A binder for this site has to satisfy a surface of mixed chemistry: strands carrying both greasy side chains and histidines, bordered by loops rich in proline and glycine. Nonpolar groups need cover, while any polar group that gets buried needs a hydrogen-bond partner to replace water. The target was a eukaryotic isochorismatase-like domain-containing protein, and the binder a 112-residue nanobody. All structures here were predicted, and each verdict on binding was calculated from those models rather than measured.

Target sequence: MTSATVQLPRATALLVIDAQSGFNHGSYKGVASSTPECLPNIAKIIAAFRSALLPIIHIHHHSTNPKSVFHPGTNPDGVQVLPEAAPIPTEPVLIKNVNSGFIGTGLEQLLQDQKITTLVVVGLTTSHCVSTTVRMAGNLGWEVYLLRDATAMYPMPAAPGAPEGVKIFDAKTMHEVALTELHEEFATVVKTEEIILAVEDVGK

Starting nanobody: EVQLVESGGGLVQAGGSLRLSCVASGITISYAALAWYRQPPGNERDWVATISVGQTIYADSVKGRFTVSRDNAKNTLYLQMNSLEPEDTATYYCWDESSNIWGQGTLVTVSS

A model of the two together, with the target as the first chain:
């Protein structure tokens, strides 16, 4: 049965992962993602959390590789937040330089200090920073909802030794496999509209 | 509206120290991702350091000599610069990542 309504406690925070302009630069330029509605849905969920006065935490990637589109020194425009996810002054911005939003950041302490029990996760990319952060959050004991239509993946070359004729996995395949691996084990995969409805009902 | 105002620049001899300040308004400095950049005379801006919640990272050229800190009560970001070298001569800017707002800069001149 899929008729169950998502219900969220007041102790819920939104994590917005790597919604940055570097995904329009370099090798990403002109490459379609798995999820064309991703950024519009990020904007919608941010607006919903703001209206409900629920916490929003932004996590941005700053690469240590000077050739990366996400390196703050060589490409400061690439580390810029995308307009759909622009923070306001009451919303913390955390900087990471590895895939997990928990490593080397204040994220765990911030969530504990605010007594957050539940995380709603959106952002980029499904298989990397989103997956790593969701897996770590689940292992650390947070209840996690992952918004399938507010995260995205890109095409990836097959790893060495792949079966003959297997060269590239398309963006949608990479996205769906990543979501499937996370669902029920680390997070509940849902749609943005299900969470918007739940957020509107918080404390009613 | 975000505003950033740097101060504390000046003339210092090699081996000396300075502390720069960046007073912020329109952001909550304890929550922000902020950076120091510098622009040597006639050159492009170079990244110096970034501070965010729980993390501070530095360019290799300043590691061990420069320290970033913040005073949340004064909503102020600091850059403590020790063991200054003539190559550190530059206009120093603070930058708020989220708003893409820069301060007006403060000049540091390191004489040999």

Numbering runs sequentially along each chain, without an antibody scheme. At the start, the binder's CDR1 and CDR2 loops lay along the target's V93 to I95 strand, while CDR3 reached the target's H60, H62 and V79. Each candidate was one edit to the best design so far and was judged against it.

## Binder S52, in CDR2

The first candidate changed S to A at position 52, and computed binding stayed about level. S52 had rested against the target's L94 and I95 and hydrogen-bonded to the I95 backbone. Alanine, lacking the hydroxyl, kept only the packing with I95. New contacts elsewhere, such as binder W47 against target P72, may have offset the loss. The starting design stayed in place.

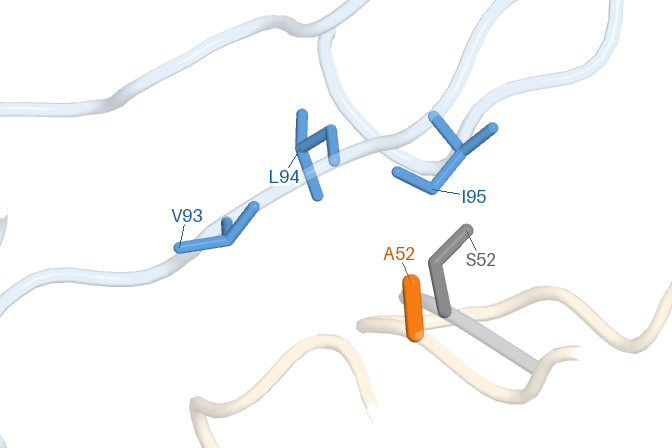
S to A at position 52 beside target V93, L94 and I95, with the old side chain gray, the new one orange and target residues blue. The close-ups each come from a single predicted structure, whose polar contacts are dashed; the text counts only contacts that most of the models share.

## Binder G26, in CDR1

With G to P at position 26, computed binding went down. Glycine had just grazed the target's P89, and proline found no consistent partner. Nearby, binder T28 lost its hydrogen bond to the P89 backbone, so proline's rigid ring may have disturbed the loop. The edit was dropped.

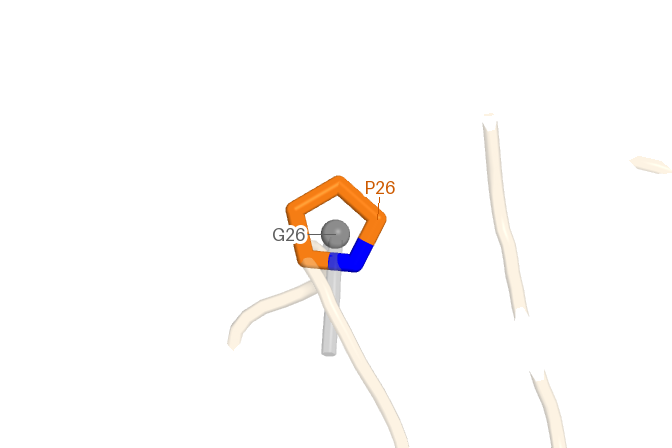
G to P at position 26, with no target residue near enough to be drawn.

## Binder S98, in CDR3

Changing S to G at position 98 raised computed binding. Serine had leaned on the target's P87, whereas glycine only brushed V81, P87 and V93. Next door, binder E97 added packing with target H62, and the framework's Y37 and W47 met target P76 and P72. Removing the side chain probably let the binder settle more comfortably. This became the best design so far.

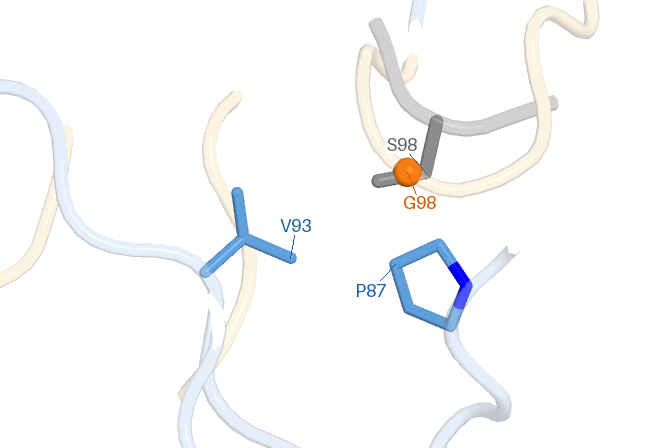
S to G at position 98, with target P87 and V93.

## Binder G98, in CDR3

Computed binding fell with G to F at position 98. The ring pressed against the target's V93, which glycine had hardly reached, but the nanobody moved to a different orientation. Binder Y31 lost its contacts with target T90 and P92 and its backbone hydrogen bond to V93. The ring apparently could not fit without displacing CDR1, and glycine stayed.

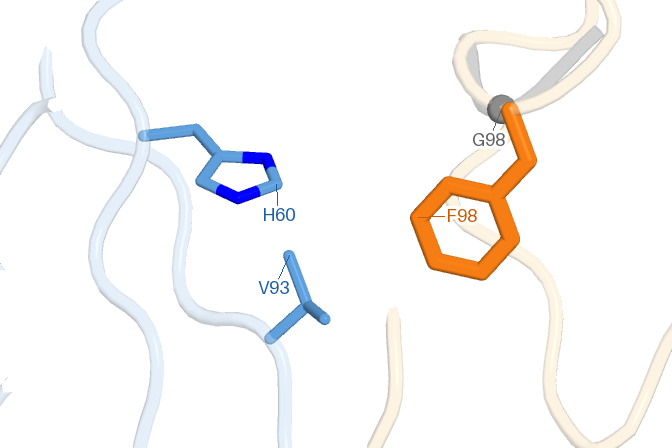
G to F at position 98 with target H60 and V93, the old binder overlaid on the new pose.

## Binder E97, in CDR3

The edit E to Y at position 97 lowered computed binding. Glutamate had lain against the target's H60 and H62 and hydrogen-bonded to both. Tyrosine touched H62 and V79 but made neither bond. A carboxylate can accept hydrogen bonds through two oxygens, which likely suited the histidine pair better. E97 was retained.

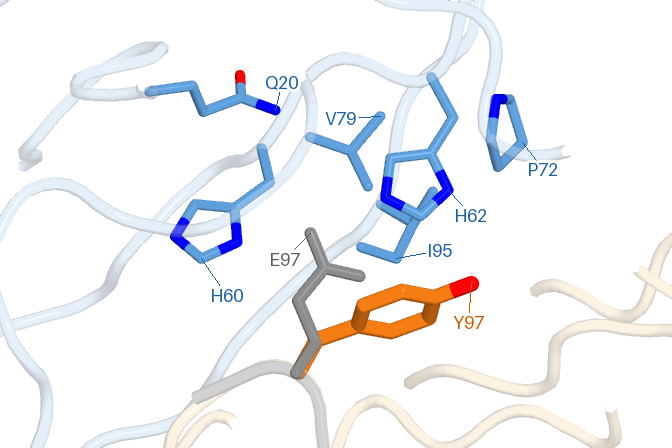
E to Y at position 97, among target residues including H60, H62 and V79.

## Binder I27, in CDR1

Trimming I to V at position 27 left computed binding essentially unchanged. Both side chains only skimmed the target's P89, so the missing carbon seemed to matter little at this edge of the interface. The edit was not carried forward.

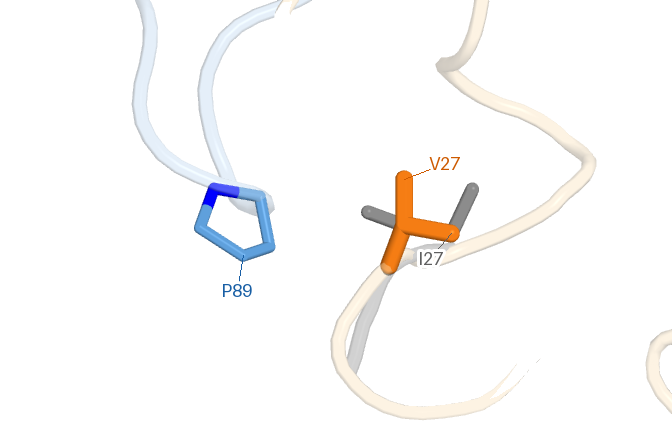
I to V at position 27, next to target P89.

## Binder Q55, in CDR2

Computed binding went up with Q to N at position 55. Glutamine had hydrogen-bonded to the backbone of the target's G104. Asparagine, the same amide on a shorter stalk, bonded instead to the target's I95 backbone and to N97. Its reach appeared better matched to these partners, and the best design so far now carried G98 and N55.

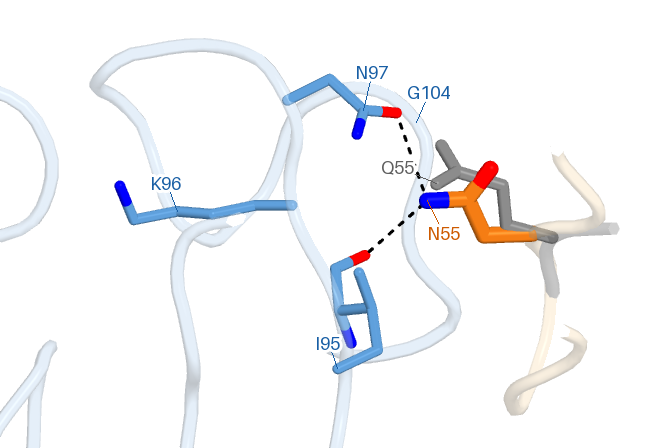
Q to N at position 55, with target I95, K96, N97 and G104.

## Binder N55, in CDR2

After N to G at position 55, computed binding dropped sharply. Both of the amide's bonds, to target I95 and N97, disappeared. Binder S52 and V53 also lost their hydrogen bonds to the target backbone, although G54 gained one to target T105. Asparagine may therefore have been steadying the whole loop, and it was kept.

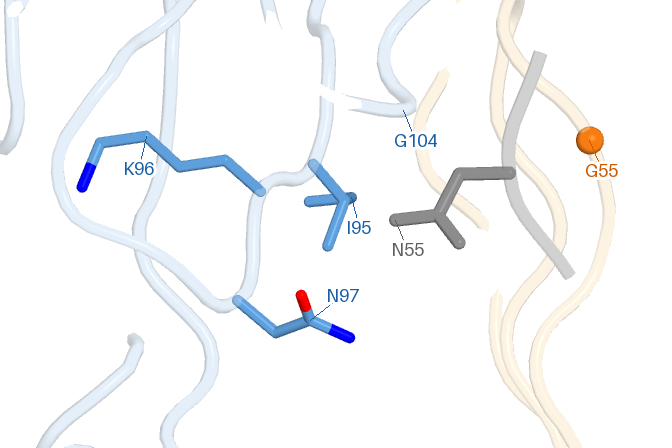
N to G at position 55, with target I95, K96, N97 and G104.

## Binder E97, in CDR3

A candidate with E to H at position 97 showed a large fall in computed binding. Histidine still hydrogen-bonded to the target's H60 and added a bond to the V79 backbone, but it let go of H62. Binder N55 also lost its bond to target N97. A polar ring seemed a poor substitute for a carboxylate spanning both histidines, so the edit was discarded.

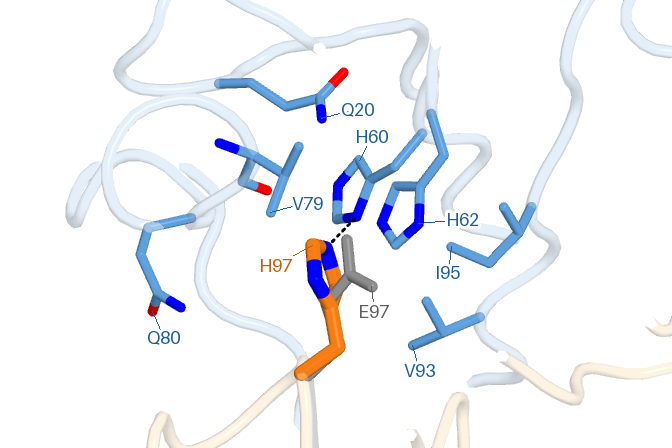
E to H at position 97, with target residues including H60, H62 and V79.

## Binder E97, with an indole ring

Swapping E to W at position 97 sent computed binding down. Tryptophan spread across the target's H60, H62, V79 and I95, yet hydrogen-bonded to neither histidine. Binder N55 and N100 also lost bonds to target N97 and Q80, respectively. Broader packing apparently did not repay the lost polar pairing, and glutamate remained.

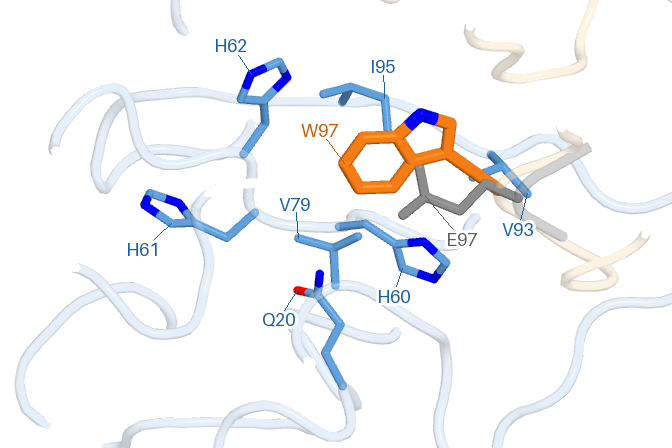
E to W at position 97, with target residues including H60, H62, V79 and I95.

## Binder A32, in CDR1

The edit A to Y at position 32 cut computed binding steeply. Alanine had made only glancing contact with the target's V93. Tyrosine lay along target P89 to P92 and hydrogen-bonded to the backbone of P89, T90 and E91. Elsewhere, however, binder Y37 lost its hold on target P72 and P76, and N55 its bond to target N97. The bulky ring may have won its local contacts by unseating distant ones. It was not kept.

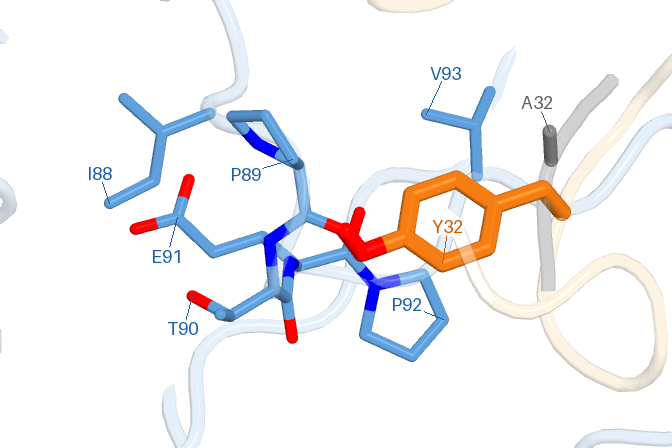
A to Y at position 32, along target I88 to V93.

## Binder G98, with a charged side chain

Going from G to K at position 98 brought computed binding far down. In place of glycine's light contacts, lysine made a hydrogen bond to the target's Q80 through its backbone, with no salt bridge for its charge. The nanobody reoriented, and binder Y31 and A33 lost their bond and packing, respectively, with target V93. As with phenylalanine, there seemed to be too little room, and G98 stood.

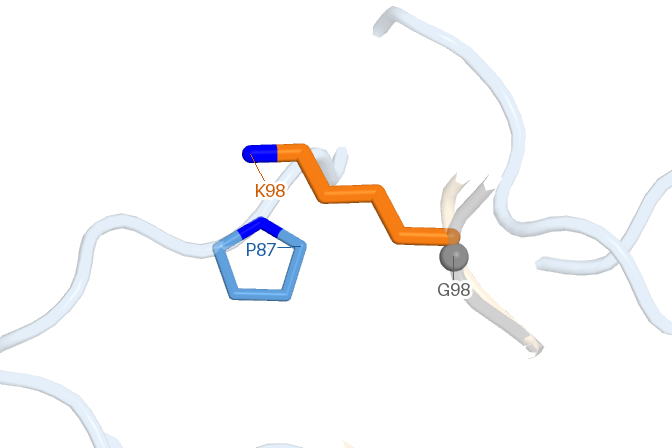
G to K at position 98 with target P87, the old binder overlaid on the new pose.

## Binder G98, with a branched side chain

Computed binding declined with G to V at position 98. Valine sat against the target's P87 and V93 more fully than glycine had, but binder E97 lost its packing with target H62, and N55 its bond to target N97. Even a modest side chain appeared to disturb the fit, so it was set aside.

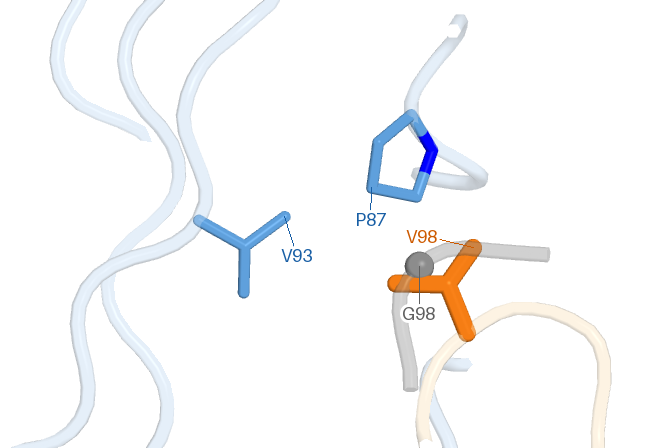
G to V at position 98, with target P87 and V93.

## Binder N55, with an imidazole ring

Replacing the amide, N to H at position 55, pushed computed binding down heavily. Histidine touched the target's I95 and G104 and bonded to the G104 backbone, as glutamine once had. Asparagine's bonds to I95 and N97 were gone, as was binder V53's backbone bond to target G106. The ring probably could not reproduce the short amide's geometry, and N55 stayed.

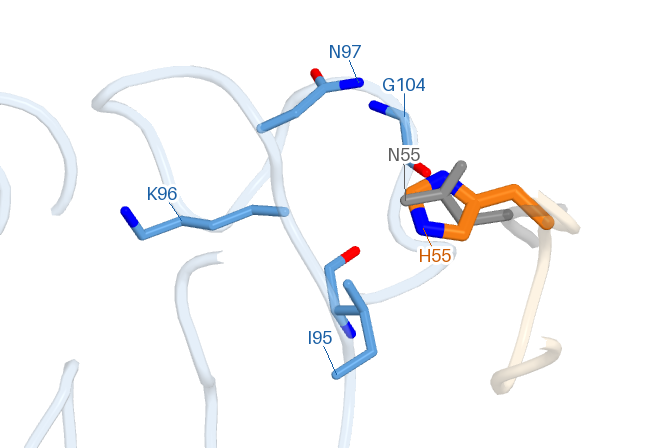
N to H at position 55, with target I95, K96, N97 and G104.

## Binder G54, in CDR2

With G to R at position 54, computed binding slipped lower. Glycine had hovered beside the target's G104 to G106. Arginine lay against target T105, G106 and Q109 and formed a salt bridge with D113. Meanwhile binder S52, V53 and N55 each lost a hydrogen bond to the target, suggesting that the new charge pair came at the expense of CDR2's fit. The edit was dropped.

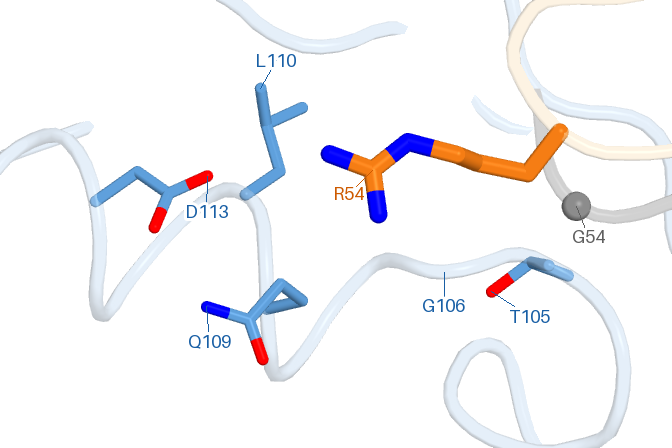
G to R at position 54, with target T105, G106, Q109, L110 and D113.

## Binder G98, with a hydroxyl side chain

The edit G to T at position 98 caused a steep decline in computed binding. Threonine leaned on the target's P87, as serine had, while binder Y37, W47 and N55 lost contacts with target P76, G73 and N97, respectively. This again suggested crowding, though the contacts did not explain why threonine fared worse than the similarly sized valine. Glycine was retained.

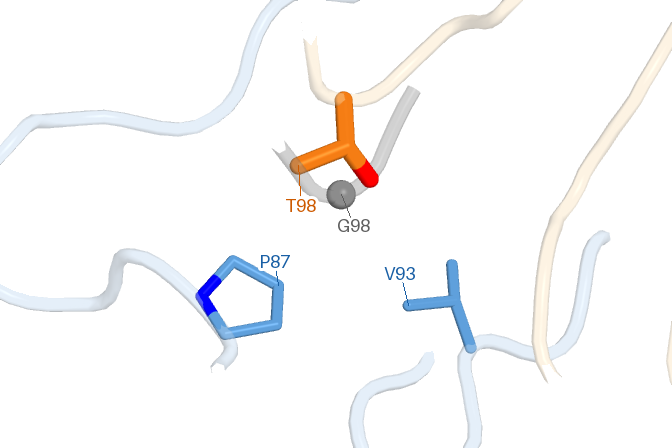
G to T at position 98, with target P87 and V93.

## Binder Y31, in CDR1

Changing Y to L at position 31 lifted computed binding. Leucine preserved tyrosine's contact with the target's P92 and its backbone hydrogen bond to V93, and added packing with T90. In CDR2, binder S52 and V53 gained contacts with target L94 and L110. The smaller nonpolar side chain may have let both loops sit more snugly, and the edit was kept.

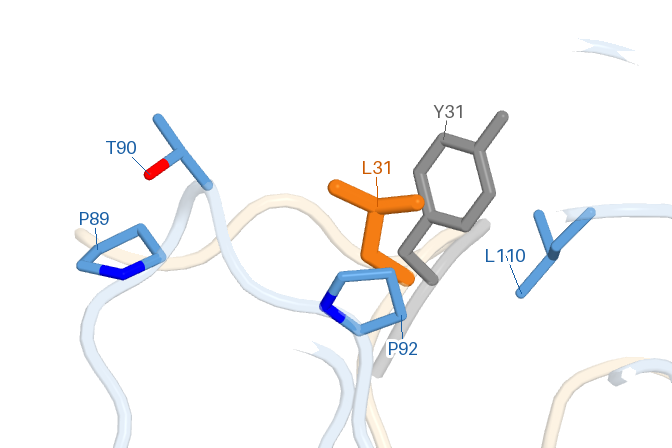
Y to L at position 31, with target P89, T90, P92 and L110.

## What this target asks of a binder

The best design overall combined Y to L at position 31, Q to N at position 55 and S to G at position 98. Its computed binding was far above that of the start, and its interface was predicted with confidence.

Final nanobody: EVQLVESGGGLVQAGGSLRLSCVASGITISLAALAWYRQPPGNERDWVATISVGNTIYADSVKGRFTVSRDNAKNTLYLQMNSLEPEDTATYYCWDEGSNIWGQGTLVTVSS

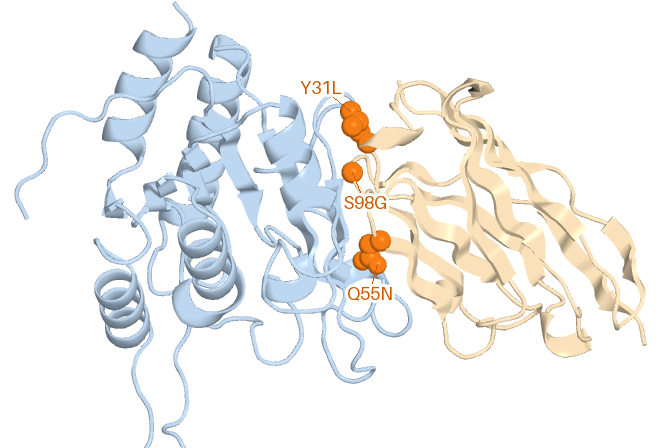
The whole final complex, with the target pale blue, the binder pale orange and side chains that differ from the start as orange spheres.

The predictions favored a binder that followed the target's V93 to I95 strand closely. Binder L31 supplied a medium-sized nonpolar side chain beside target T90 and P92 and a backbone bond to V93, with A33, S52 and V53 continuing along the strand. The framework's Y37 and W47 covered the region around target P72.

Two polar positions had specific preferences in the models: a short amide at binder 55, for the target's I95 backbone and N97, and a carboxylate at binder 97, for target H60 and H62. At binder 98, glycine beat every side chain tried.

The predictions argued against rings at binder 55 or 97, proline at 26, and the bulky replacements tried at 32 and 54. They favored preserving the fit of the whole interface over enriching the contacts of one residue.